# Nanobody substitutions against a DUF306 domain-containing protein

The target is a DUF306 domain-containing protein from Ascidiaceihabitans.

Target sequence: MKYLAFVLAFYATACTSDDVSQYDSTADTVWTLVTLDGTPFPAKATLTFPTSGQLAGRAPCNAYRAEQTAPYPAFAAGPILSTKAACPNLPLEQRYLKALGEVTHADITKTTLILTSTNGRTLQFKPDD

Starting nanobody, numbered sequentially: EVQLVESGGGLVQTGDSLRLSCAASGSDISSYSVAWFRQAPGKQRELVARVFTNGILIYADFAKVRFTISRDTAKQTVYLQMSSLRPEDTAVYYCAVFTIKGAYWGQGTQVTVSS

Structure prediction before any mutation:
Amino acid sequence: MKYLAFVLAFYATACTSDDVSQYDSTADTVWTLVTLDGTPFPAKATLTFPTSGQLAGRAPCNAYRAEQTAPYPAFAAGPILSTKAACPNLPLEQRYLKALGEVTHADITKTTLILTSTNGRTLQFKPDD
Amino acid sequence: EVQLVESGGGLVQTGDSLRLSCAASGSDISSYSVAWFRQAPGKQRELVARVFTNGILIYADFAKVRFTISRDTAKQTVYLQMSSLRPEDTAVYYCAVFTIKGAYWGQGTQVTVSS
Repeated sequence: MKYLAFVLAFYATACTSDDVSQYDSTADTVWTLVTLDGTPFPAKATLTFPTSGQLAGRAPCNAYRAEQTAPYPAFAAGPILSTKAACPNLPLEQRYLKALGEVTHADITKTTLILTSTNGRTLQFKPDD
Repeated sequence: EVQLVESGGGLVQTGDSLRLSCAASGSDISSYSVAWFRQAPGKQRELVARVFTNGILIYADFAKVRFTISRDTAKQTVYLQMSSLRPEDTAVYYCAVFTIKGAYWGQGTQVTVSS
């Protein structure tokens, strides 16, 4: 009984990360990019937080994933791993993934996700329909 | 659509205080994240302070002690109280509101701090 409680406490402390996934109010929300730096983004890009400390999604050509362990409202994508398909929207994918790697803060509500950098870079998302 | 007008800038001396105001119209700013940014000549725009939609405040390191962001939702106004101003605080100061439709920026107010 004491050893079981100790193991659970150990596990609970390992899961005390307070990253943006803990504030995704509808769990498993697919966030669809609306604008990049104030301009409508002319291709499909999505972002999800499948579990604490992780992000994943579909960029215009490729699926991607990264670690994200920064405590909310901080946001810091780790190295982005993506598939390597070429498609006509690859320049837009590169702009999206570059911007995602540069943002430093998140503001998440039930209906919006906004990622920003300290120099005013912005990514605005809505829930996918 | 949100419209933002900054005011309260000017020429001051090192050590002075200023309060910047940002009047918002077109939407209720209590629903949005609001921020102050600044841009000095030849430099990138940089965050000064932000209020998140859940009420959390953040400050740039240079602002943490000397500057205070606040808002008055009855007046639809965001403030930046700046104290102990230094020549390196010289910049155009911008108010920003972040919405799903985009980021909205004011035209900026110049702050100049002489030695």

However plausible they look, all the structures and binding effects here are computed, not measured.

## Round 1: I100V and A103S

Given I100V and A103S in CDR3, the model expects improved binding. The shorter V100 keeps the target's V34 and T112 but loses Q124, F125 and K126. Where A103 only grazed the target's T122 and Q124, the serine hydroxyl hydrogen-bonds to both, and the backbone of binder T99 and G102 also bonds to Q124. This polar network probably outweighs the lost packing, though the substitutions are not separated. The variant becomes the baseline.

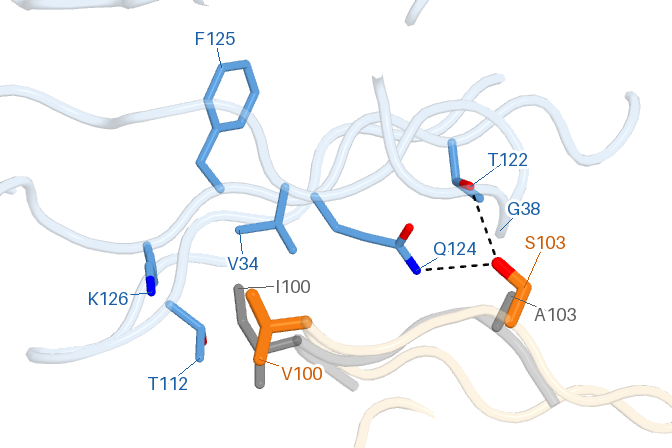
I100V and A103S near target V34, T112, T122 and Q124, with old side chains gray, new ones orange and target residues blue. Here and below, any dashes link polar atoms that lie close in one sampled model; the text counts only contacts that most of the models share.

## Round 2: T53I, N54K and V100I

With T53I and N54K in CDR2, plus V100I, predicted engagement intensifies. I53 gives up threonine's side-chain hydrogen bond to target D107 but keeps the backbone one and packs against D107, T109 and T112. N54 hardly reached target Y72, whereas the long, positive K54 forms a salt bridge with target D24 and lies against T109. I100 trades target T112 for Q124, F125 and K126. All three carry forward and share the credit.

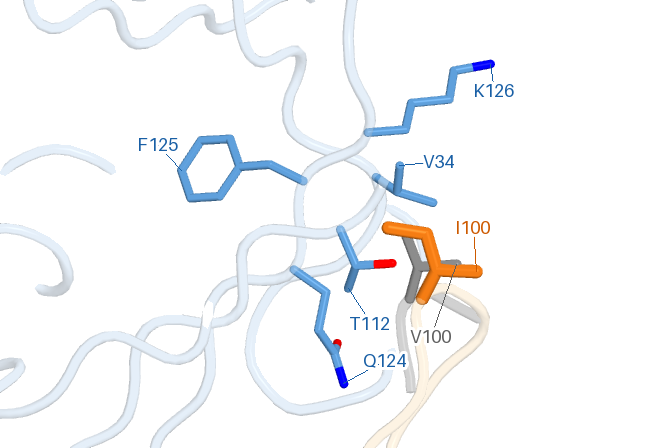
V100I beside target V34, T112, Q124, F125 and K126.

## Round 3: F52V, K54N and G102T

Carrying F52V, K54N and G102T, the binder is predicted to bind far less readily. No reliable pose emerges, so only the old contacts can guide us. F52 covered target P73 and H105 through D107, K54 paired with D24, and G102 bonded to Q124. Valine may be too short, asparagine lacks the charge, and threonine may strain the loop. The baseline stays.

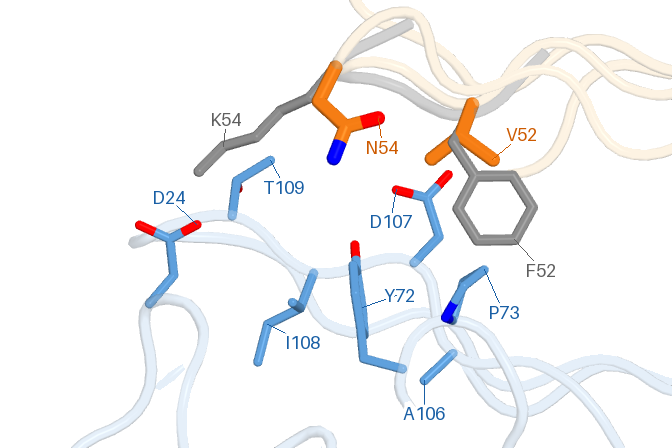
F52V and K54N overlaid on the earlier pose, near target D24, P73, D107 and T109.

## Round 4: F52Y, F98M and S103G

If F52Y, F98M and S103G go ahead, the baseline is expected to remain much the better binder. The model cannot place this variant with confidence. Glycine removes the hydroxyl that bonded to target T122 and Q124, flexible methionine replaces the ring lying on target I114 and T122, and tyrosine adds a hydroxyl near target P73. Any could be responsible, and none is kept.

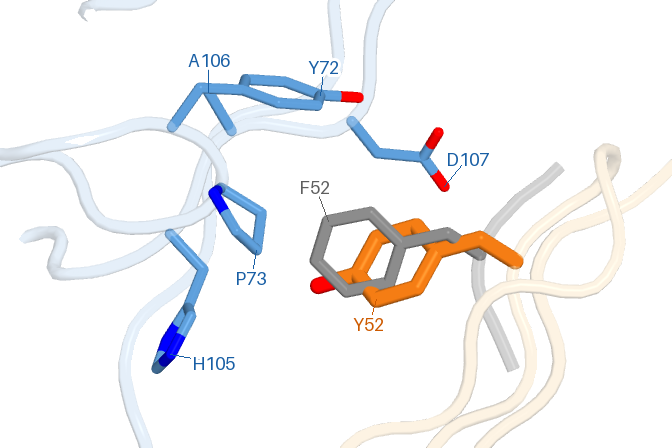
F52Y overlaid on the earlier pose, beside target Y72, P73, H105 and D107.

## Round 5: I56F, I58Y and F98Y

Given I56F, I58Y and F98Y, the model expects essentially unaltered binding. On the target, F56 adds P73 to its Y72 contact, Y58 rests on H105 as isoleucine did, and Y98 adds T116 to I114 and T122. Binder K54 gains target Y23, Y72 and a bond to the I108 backbone but leaves T109, while binder I53 leaves T112. The rings appear to fit without net benefit, so the baseline stands.

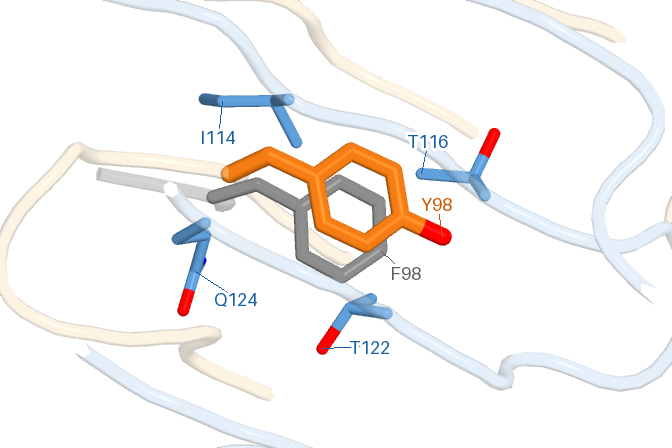
F98Y against target I114, T116, T122 and Q124.

## Round 6: T99F and I100Y

Predicted engagement by the T99F and I100Y variant wanes sharply. T99 had bonded through its backbone to target Q124, and I100 had packed against V34, Q124, F125 and K126. With no trustworthy pose, I can only suggest that two adjacent rings crowd this stretch of CDR3 and disturb its hydrogen bonds. Both are dropped.

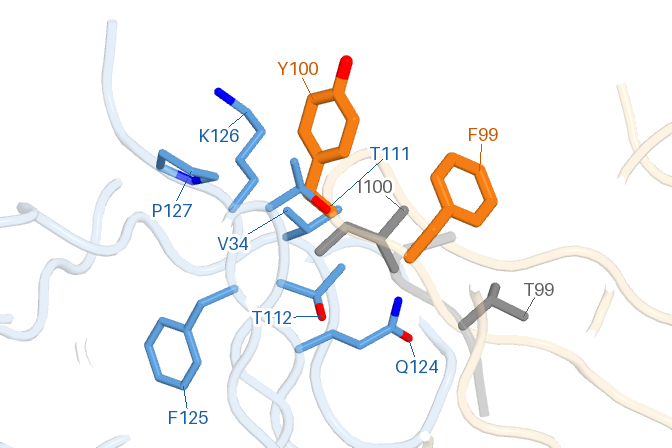
I100Y and T99F near target V34, T112, Q124 and K126.

## Round 7: F52H and I58A

With F52H and I58A, the binder should bind far less readily, according to the model. It finds no convincing pose. Histidine puts a more polar ring where F52 covered target P73 and A106, and alanine probably cannot reach target H105 as I58 did. Together they may strip too much nonpolar surface from CDR2. The baseline is retained.

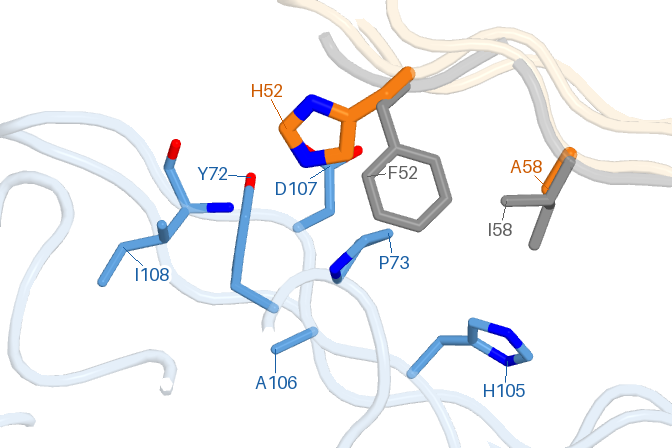
F52H and I58A overlaid on the earlier pose, near target P73, H105, A106 and D107.

## Round 8: F52L

If F52L goes ahead, the baseline is predicted to be outperformed. Leucine holds on to target P73 and D107 while releasing H105 and A106, and binder I58 now reaches P73 too. Since this substitution stands alone, the site evidently does not need a ring. A somewhat smaller hydrophobe may let CDR2 settle more comfortably against the target loop. L52 joins the baseline.

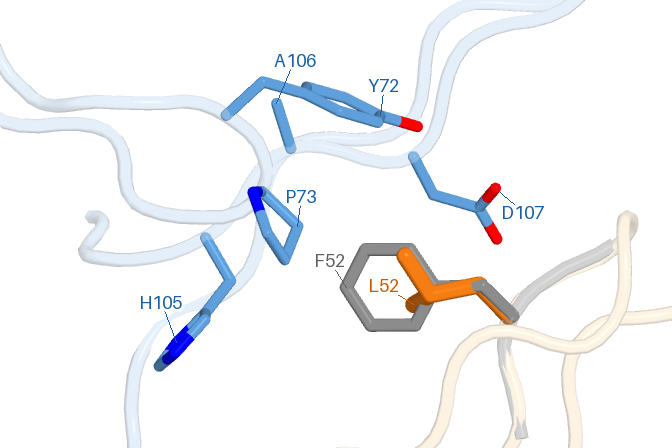
F52L beside target P73, H105, A106 and D107.

## Round 9: I58T and I100V

Given I58T and I100V, the model expects improved binding. T58 merely brushes target P73, where isoleucine packed on both P73 and H105. V100 exchanges target V34, F125 and K126 for T112 and a backbone hydrogen bond to T35. Binder L52 gains target Y72 and binder F98 gains T116, although binder R50 loses its salt bridge to D107. The smaller side chains may allow better seating, but the mixed contacts do not settle it. Both carry forward.

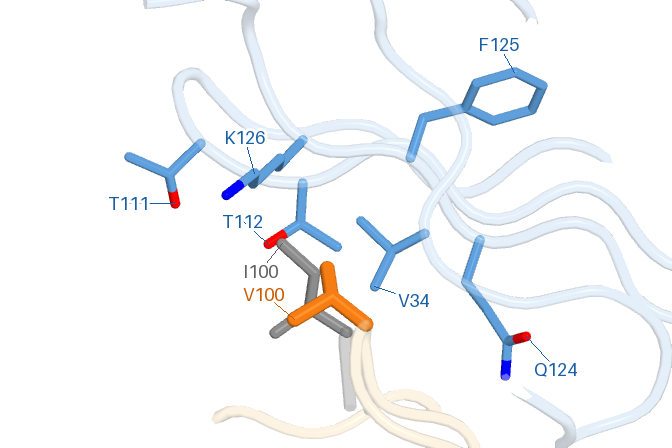
I100V among target V34, T112, F125 and K126.

## Round 10: K54E, F98Y and K101A

Modelled engagement falls steeply for the K54E, F98Y and K101A variant. There is no dependable pose. K101 scarcely met target T35 and G38, and Y98 was accommodated in round 5. My suspicion falls on E54, which replaces the salt bridge to target D24 with likely repulsion, though it is not tested alone. The baseline holds.

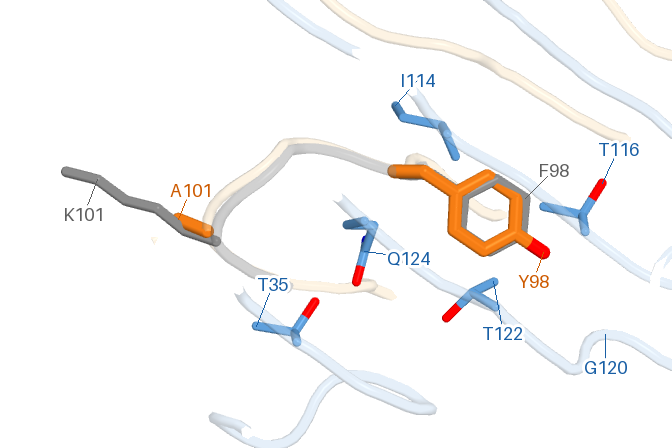
F98Y and K101A near target T35, I114, T116 and T122.

## Round 11: I56Y, F98W and K101N

Bearing I56Y, F98W and K101N, the binder is expected to bind much less readily. Its placement is uncertain. I56 and K101 were marginal contacts, near target Y72 and T35 respectively, while F98 lay across target I114, T116 and T122. Tryptophan may be too broad for that patch, but the other substitutions could contribute. None is adopted.

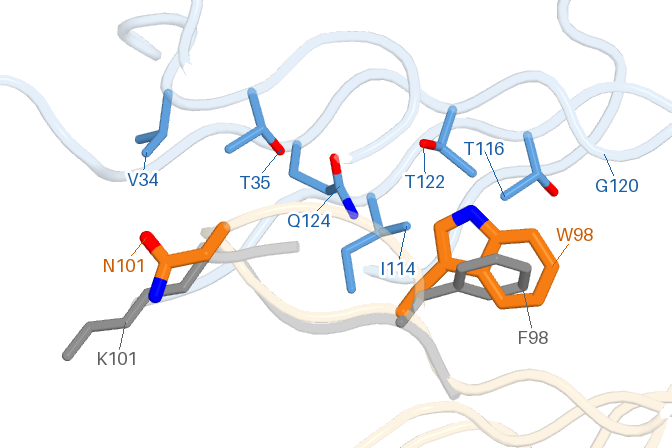
F98W and K101N overlaid on the earlier pose, near target T35, I114, T116 and T122.

## Round 12: T58I and F98P

If T58I and F98P go ahead, the baseline is predicted to be the better binder by far. I58 recovers target P73 and H105, but P98 keeps only I114 and T122, losing T116. Binder R50 also loses its hydrogen bond to T116, and binder L52 and I53 slip off target Y72 and T112. The whole interface seems to loosen, and the pair is discarded.

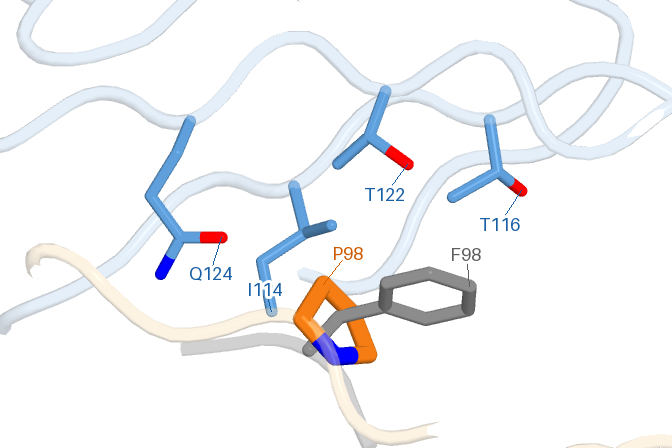
F98P against target I114, T116, T122 and Q124.

## Round 13: F98P

Given F98P alone, the model expects greatly diminished binding. It offers no credible pose, and proline is now shown to be sufficient for a large predicted loss. It probably cannot cover target I114, T116 and T122 as a phenyl ring does, and it removes a backbone NH while constraining the base of CDR3. F98 stays.

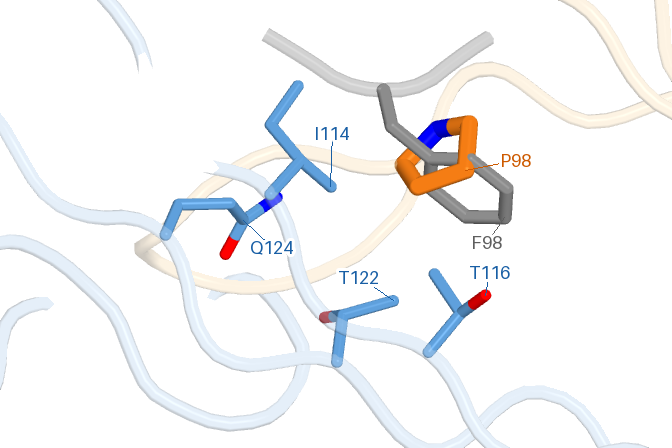
F98P overlaid on the earlier pose, beside target I114, T116 and T122.

## Round 14: V51T and S103Y

Engagement by the V51T and S103Y variant is predicted to drop markedly. The model again finds no secure placement. V51 had little contact with target D107, so threonine might act through the nanobody's own packing. Tyrosine keeps a hydroxyl at 103 but probably holds it too far out to replace serine's bonds to target T122 and Q124. The baseline is unchanged.

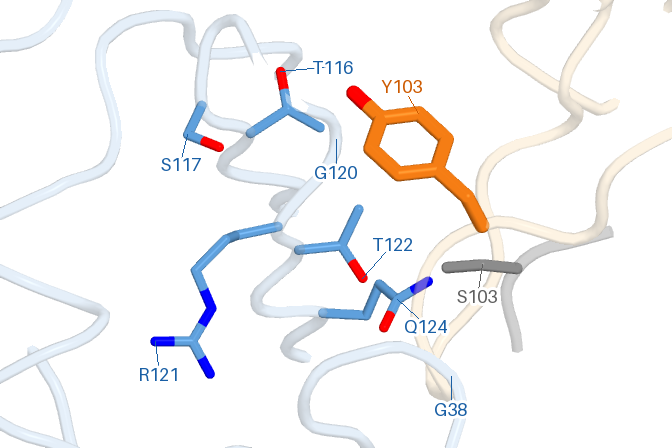
S103Y overlaid on the earlier pose, near target G120, R121, T122 and Q124.

## Round 15: L52G

With L52G, the binder is predicted to bind far less readily. Leucine packed against target Y72, P73 and D107, whereas glycine only skims D107. Binder R50 gains a bond to target H105 and binder I56 packs on Y72, but binder F98 and V100 lose target T116 and T112. Removing the side chain apparently leaves a gap that unsettles even CDR3. L52 is kept.

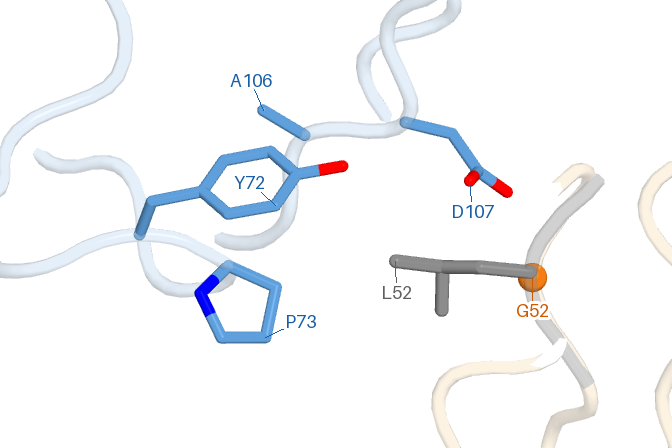
L52G beside target Y72, P73, A106 and D107.

## What the target asks of a binder

The best design is the round 9 baseline, carrying F52L, T53I, N54K, I58T, I100V and A103S. It has a confidently modelled interface and is predicted to bind far better than the starting nanobody.

Final sequence: EVQLVESGGGLVQTGDSLRLSCAASGSDISSYSVAWFRQAPGKQRELVARVLIKGILTYADFAKVRFTISRDTAKQTVYLQMSSLRPEDTAVYYCAVFTVKGSYWGQGTQVTVSS

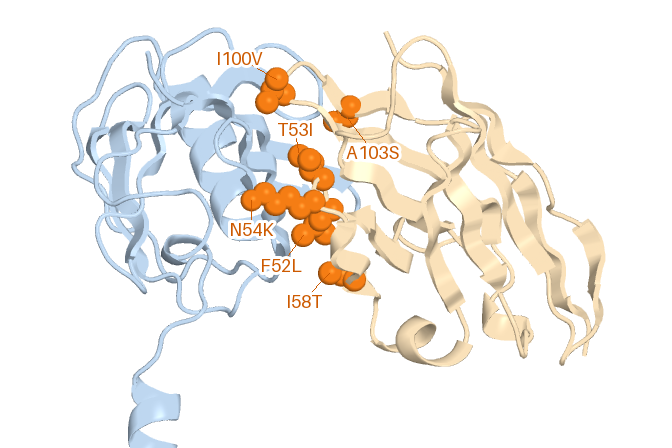
The final complex, with the target pale blue, the binder pale orange and side chains that differ from the start as orange spheres.

In CDR2, the predictions favor a medium-sized hydrophobe at 52, with leucine ahead of phenylalanine, against target Y72, P73 and D107. They also favor isoleucine at 53 along target T109 and T112 and lysine at 54 facing target D24, though these arrived together. Position 58 appears more permissive.

In CDR3, they favor phenylalanine at 98 over target I114, T116 and T122, a compact aliphatic residue at 100, and serine at 103 bonding to target T122 and Q124. The backbone of binder T99 and G102 should stay free to bond to Q124.

The unvaried contacts complete the modelled interface. Binder S33 and R50 hydrogen-bond to target D107 and T116 respectively, and framework F37, R45, L47 and W105 hold the target's T118 to G120 turn.

The clearest things to avoid are glycine at 52 and proline at 98, each predicted to be very costly alone. An acid at 54, tryptophan at 98 and rings at 99, 100 or 103 are also suspect, but only from combined substitutions.